Mutations in a minibinder against a Pseudomonas entomophila protein

The target is the NTF2 fold immunity protein domain-containing protein from Pseudomonas entomophila.

Target sequence: MSAVDTLKGFLEAMLAWEVSLNSKKRSSDYKENSDSRDQINKGARKELAAIFDKFLTERAVAGLGKAKMDALGTGRPPEYEQEILADTLTPEGKGMSVETLRDKGLKQRLKYVFVESPEGPRLNELYIFRGEQVGWARRSSV

Starting binder sequence: SPEARQVAAQLLELARIDPARRPFALDLYRQFRKLVRDEPGDNPEILYGFRREVVDLQAEYRESQQ

All structures and effects on binding described here are computed predictions, not measurements.

How does the starting binder, the initial template, respond to changing Leu28 to Phe in helix 2, along with Leu57 to Phe and Glu60 to Asp in helix 3?

Prediction: The mutant underperforms in silico. All three positions keep their target partners: Phe28 lies against Leu106, Phe57 against Arg130, and Asp60 pairs with Arg130 and touches Ala137. However, the binder's unchanged Glu53 loses its salt bridge to target Arg130. The new side chains may shift that arginine, though no single mutation can be blamed.

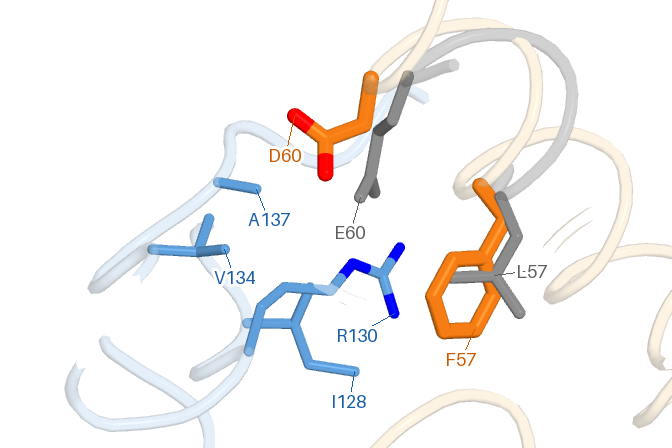
Glu60 to Asp and Leu57 to Phe, with old side chains in gray, new ones in orange, and target Ile128, Arg130, Val134 and Ala137 in blue. These views use one predicted model apiece and draw its polar contacts as dashes; the text follows the consensus of the predictions, so the two can differ.

What is the effect of Glu53 to Ala in helix 3?

Prediction: This mutation is predicted to destabilize the complex. The glutamate forms salt bridges with target Arg130 and Arg139 and a hydrogen bond with target Gln108. Alanine, short and uncharged, only grazes target Leu106 and Arg130, and binder Asp56 also loses its hydrogen bond to target Ser140. Dismantling this polar network is the likely cost.

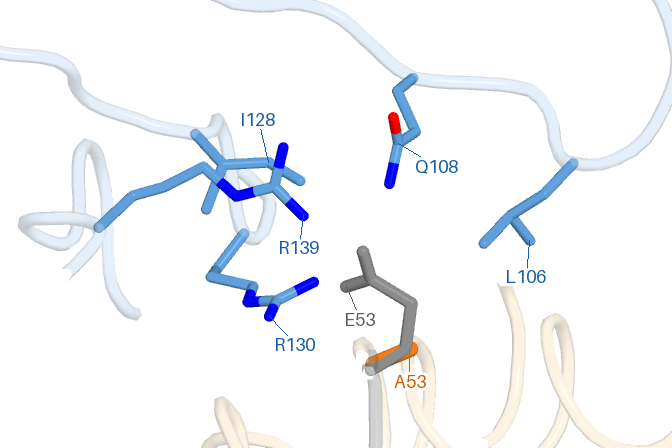
Glu53 to Ala, shown with target Leu106, Gln108, Arg130 and Arg139.

How does a mutant with Glu45 to Tyr, Glu53 to Tyr and Leu57 to Ala, all in helix 3, compare with the template?

Prediction: It is far inferior by the score. In the template, Glu45 pairs with target Arg26, Glu53 pairs with target Arg130 and Arg139, and Leu57 rests on that same Arg130. The mutant cannot be placed reliably on the target, so its contacts are unknown. Removing two acids that face arginines plausibly contributes.

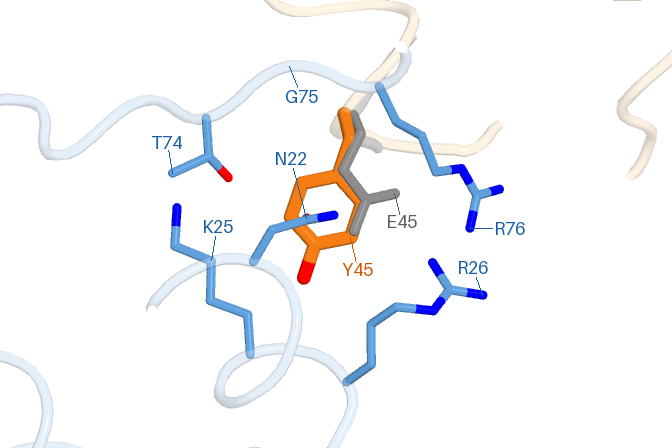
Glu45 to Tyr beside target Asn22, Arg26, Gly75 and Arg76.

What happens with Leu57 to Gln alone?

Prediction: The calculation disfavors it. Glutamine lies against target Arg130 much as leucine does, while hydrogen bonds shift elsewhere. Binder Glu45 gains a backbone bond to target Arg76 and binder Tyr48 a bond to target Glu79, but binder Asn43 and Asp56 lose theirs to target Arg76 and Ser140, respectively. A nonpolar leucine may better suit the hydrocarbon stem of the arginine, although these mixed changes leave the cause uncertain.

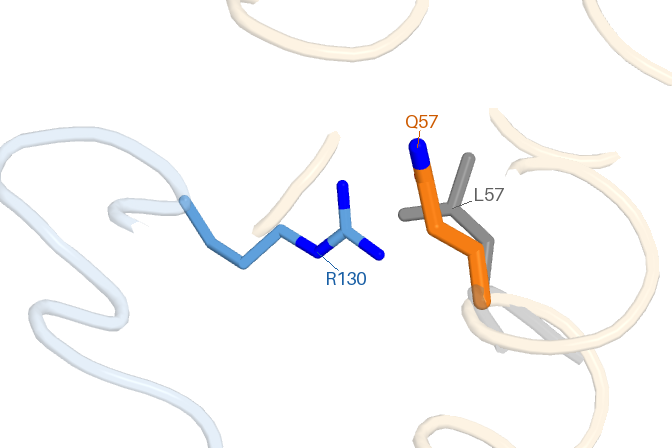
Leu57 to Gln next to target Arg130.

What follows from combining Glu53 to Asp, Asp56 to Lys and Glu60 to Gln along one face of helix 3?

Prediction: The combination is predicted to destabilize the complex severely. The template's three acids together engage target Arg130 and Arg139. The mutant shortens one, reverses the charge of another and neutralizes the third, and no dependable bound arrangement emerges. This positive patch probably needs negative partners, but the individual effects cannot be separated.

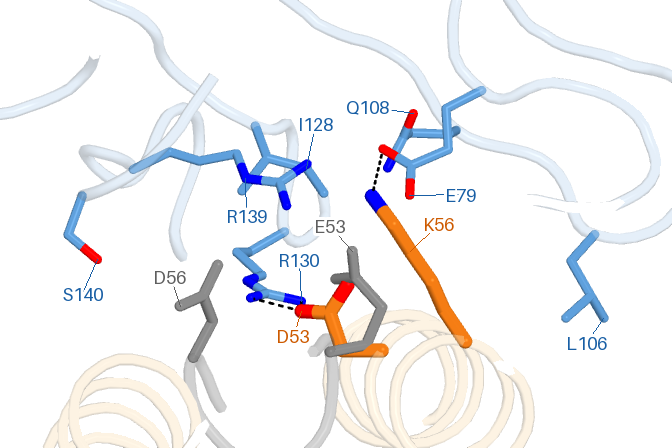
Glu53 to Asp and Asp56 to Lys, with target Gln108, Arg130, Arg139 and Ser140.

How does the binder fare with Glu39 to Met in the loop before helix 3, plus Glu45 to Lys and Asp56 to Phe within that helix?

Prediction: It underperforms in silico by a wide margin. Glu39, Glu45 and Asp56 form salt bridges with target Arg76, Arg26 and Arg139, respectively, and none survives. Met39 finds no lasting partner, Lys45 brings a positive charge up against target Arg76, and Phe56 leans on target Arg139 without the hydrogen bond to target Ser140. Lost attraction and added repulsion probably act together.

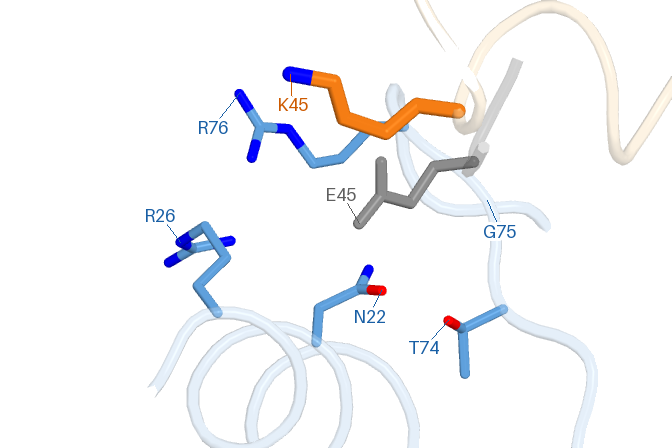
Glu45 to Lys near target Arg26, Thr74, Gly75 and Arg76.

What does Glu45 to Val do on its own?

Prediction: The mutant is inferior by the score. Valine preserves the packing against target Gly75 and Arg76 but cannot form the salt bridge to target Arg26, and the hydrogen bond from binder Asn43 to target Arg76 disappears. This suggests that position 45 contributes through its charge as well as its shape.

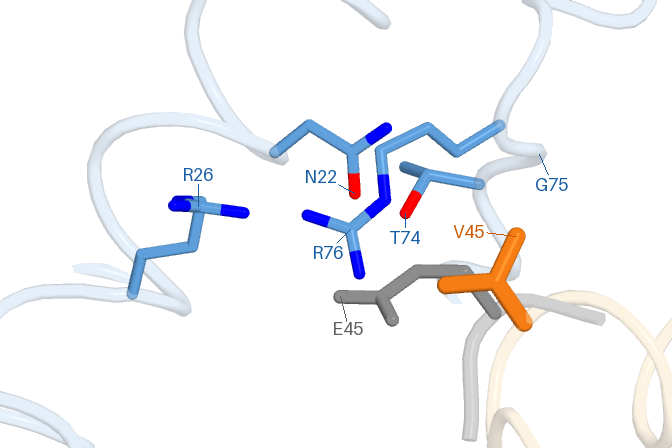
Glu45 to Val, shown with target Arg26, Gly75 and Arg76.

What is the outcome of Glu60 to Tyr, toward the end of helix 3?

Prediction: It is strongly disfavored by the calculation. Glu60 forms a salt bridge with target Arg130 and sits against target Ala137. With a bulky, neutral tyrosine there, the modelled complex is too uncertain for contacts to be read. So large an effect from one mutation suggests that this glutamate is an anchor.

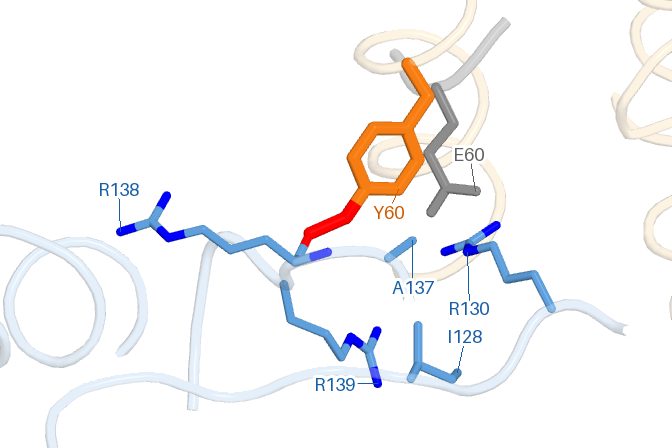
Glu60 to Tyr among target Ile128, Arg130, Ala137, Arg138 and Arg139.

How does Phe24 to Asn in helix 2 perform together with Glu45 to Gln and Leu57 to Trp?

Prediction: This mutant underperforms the template in silico. Asn24 only brushes target Arg130, where the phenyl ring provides real packing, while Trp57 keeps leucine's contact with that arginine. Gln45 stays against target Gly75 and Arg76 but lacks the salt bridge to target Arg26. That loss echoes the valine mutant, although any of the three mutations could contribute.

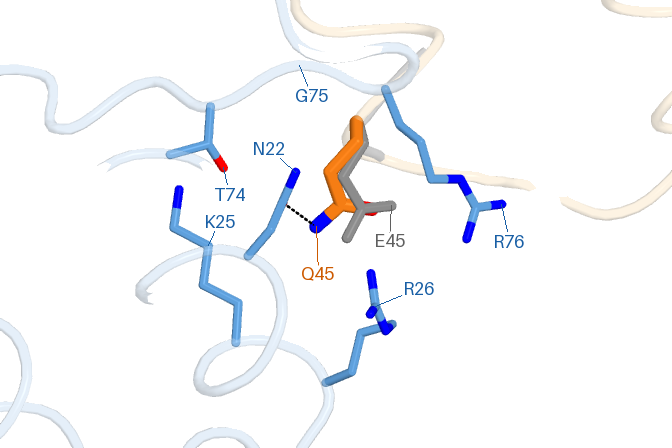
Glu45 to Gln beside target Asn22, Lys25, Arg26 and Arg76.

What comes of Glu39 to Leu in the loop?

Prediction: The mutant is about level with the template by the score and is not kept. The salt bridge to target Arg76 goes, and leucine makes no persistent contact in its place. Salt bridges evidently differ in value, and one from a potentially mobile loop may add little.

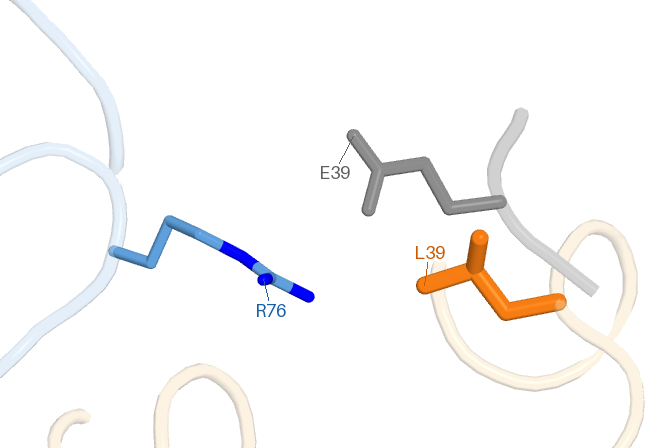
Glu39 to Leu with target Arg76.

What is the effect of Phe24 to Tyr in helix 2?

Prediction: The mutation is predicted to stabilize the complex, and this mutant becomes the template. Tyrosine keeps the ring against target Arg130 and adds a hydrogen bond to it, presumably through its hydroxyl. That seems to outweigh losses elsewhere: the bonds from binder Glu39 and Asn43 to target Arg76, and the packing of binder Arg52 against target Ser141.

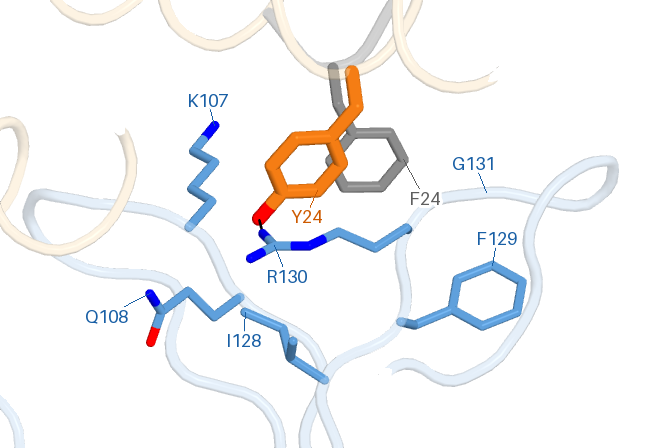
Phe24 to Tyr near target Lys107, Gln108, Phe129, Arg130 and Gly131.

With Tyr24 in place, what does Arg21 to Asn in helix 2 do?

Prediction: The calculation shows no clear preference, so Arg21 stays. The long arginine reaches target Val134, whereas asparagine only skims it. Binder Tyr24 loses its hydrogen bond and Glu53 its salt bridge to target Arg130, while binder Arg52 gains contacts with target Arg139, Ser141 and Val142. The gains and losses may cancel.

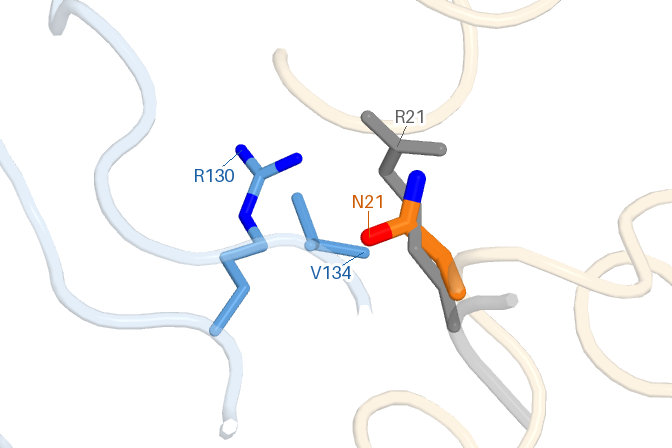
Arg21 to Asn, shown with target Arg130 and Val134.

How does the template respond to Glu60 to Leu?

Prediction: The result is far inferior by the score. Leucine cannot pair with target Arg130, hardly reaches it, and gives up the contact with target Ala137. Binder Tyr24 and Glu53 also lose their hydrogen bonds to target Arg130 and Gln108, respectively. Binder Asp56 picks up a salt bridge to that arginine, apparently without compensating. Glu60 may help organize the surrounding network.

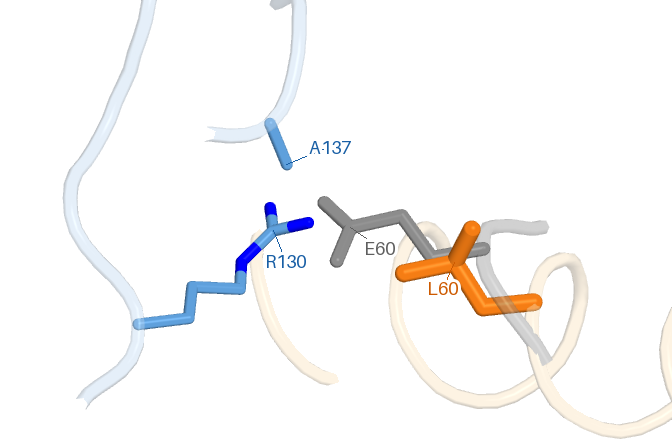
Glu60 to Leu next to target Arg130 and Ala137.

What happens with Gly49 to Glu in helix 3?

Prediction: This mutant outperforms the template in silico and replaces it. Glycine makes only glancing contact with target Leu106, whereas glutamate reaches target Arg102 and forms a salt bridge. The new pairing seems worth the proximity of the negatively charged target Glu79, and glutamate also generally supports a helix better than glycine. Among other shifts, binder Glu39 regains its salt bridge to target Arg76, and binder Leu28 leaves target Leu106.

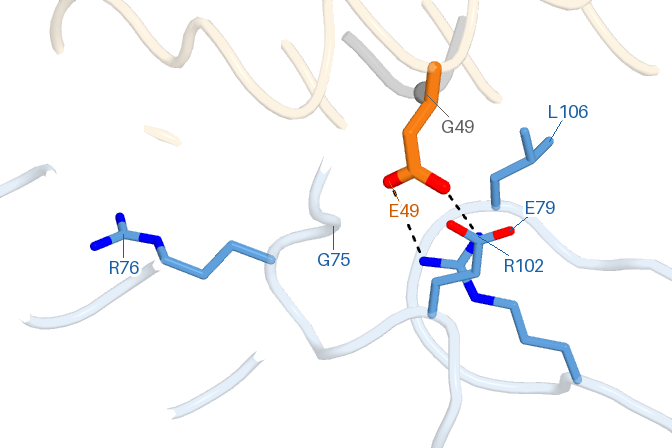
Gly49 to Glu among target Gly75, Glu79, Arg102 and Leu106.

On the template carrying Tyr24 and Glu49, what is the outcome of Lys34 to Glu in helix 2?

Prediction: The predicted stability of the complex is essentially unchanged, and Lys34 is retained. Neither side chain engages the target consistently, which suggests that extra negative charge does little without a partner.

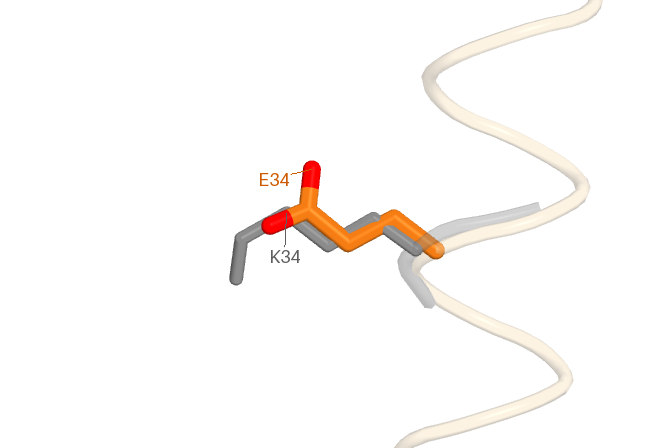
Lys34 to Glu, with no target residue close enough to be drawn.

What follows from Asp27 to Asn in helix 2, Gly41 to Asp in the loop and Val54 to Ile in helix 3?

Prediction: The mutant performs about as well as the template in silico and is not carried forward. None of these positions holds a stable contact with the target before or after mutation, which fits the neutral result.

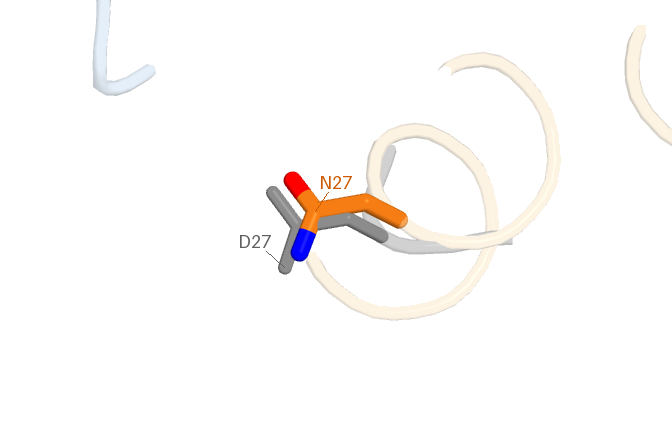
Asp27 to Asn, with no target residue near enough to show.

How does Glu60 to Tyr fare now that the template has Tyr24 and Glu49?

Prediction: It is disfavored by the calculation, though less heavily than before. Tyr60 lies against target Arg130 and Ala137 and hydrogen-bonds to the backbone of target Arg138, but the salt bridge is gone. Binder Tyr24 loses its hydrogen bond to target Arg130, and binder Ala20 and Arg21 come away from target Gln133 and Val134. The retained mutations may cushion the loss of the acid.

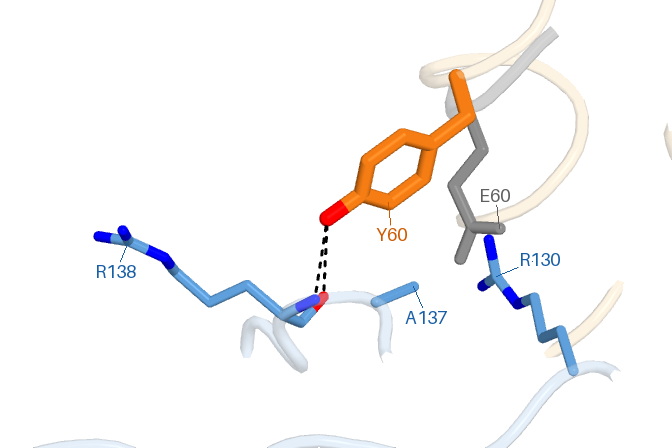
Glu60 to Tyr beside target Arg130, Ala137 and Arg138.

What comes of Ala25 to Val and Asp27 to Asn in helix 2, with Asn43 to Glu at the start of helix 3?

Prediction: The mutant is superior by the score and becomes the template. None of the new side chains touches the target steadily, and of the old ones only Asn43 grazes target Arg76. The nearby loop changes partners, however: binder Gly41 gains a backbone hydrogen bond to target Arg26, and binder Asp42 forms a salt bridge with that arginine and rests against target Arg76. Losses include the salt bridge from binder Glu39 to target Arg76. The benefit appears indirect, and the contacts do not reveal which mutation is responsible.

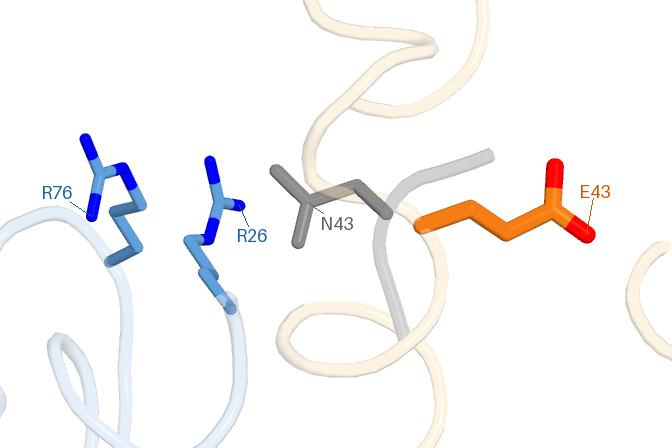
Asn43 to Glu, shown with target Arg26 and Arg76.

The best design overall carries Phe24 to Tyr, Ala25 to Val, Asp27 to Asn, Asn43 to Glu and Gly49 to Glu, and it far outperforms the starting binder in silico.

Final binder sequence: SPEARQVAAQLLELARIDPARRPYVLNLYRQFRKLVRDEPGDEPEILYEFRREVVDLQAEYRESQQ

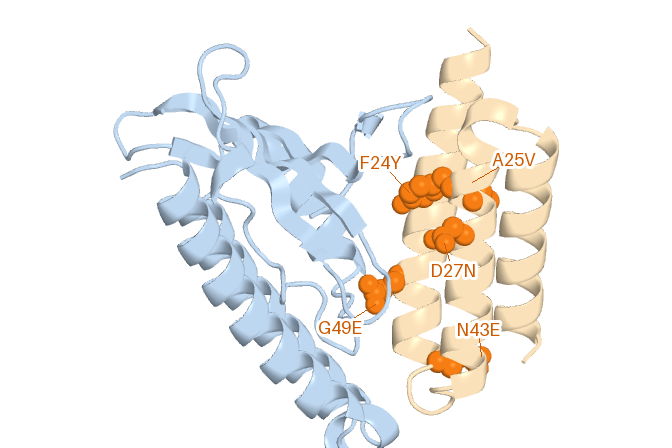
The whole final complex, with the target in pale blue, the binder in pale orange and the side chains that differ from the start as orange spheres.

Against this target, the predictions favor acidic side chains along binder helix 3, each placed to meet an arginine. Glu45 meets target Arg26, Glu49 meets target Arg102, Glu53 spans target Arg130 and Arg139, and Glu60 also holds target Arg130. Single mutations support all four, with position 60 the most sensitive. Binder Asp56 pairs with target Arg139 and the loop's Asp42 with target Arg26 and Arg76, although neither is tested alone.

Around target Arg130, the calculation also favors tyrosine at binder position 24, whose ring both packs and hydrogen-bonds, and leucine over glutamine at position 57. Binder positions 21, 34 and 39 tolerate the substitutions tried. The changes to avoid, by these predictions, are replacing the arginine-facing acids of helix 3 with neutral or positive residues, even when the replacement keeps the packing or offers a new hydrogen bond.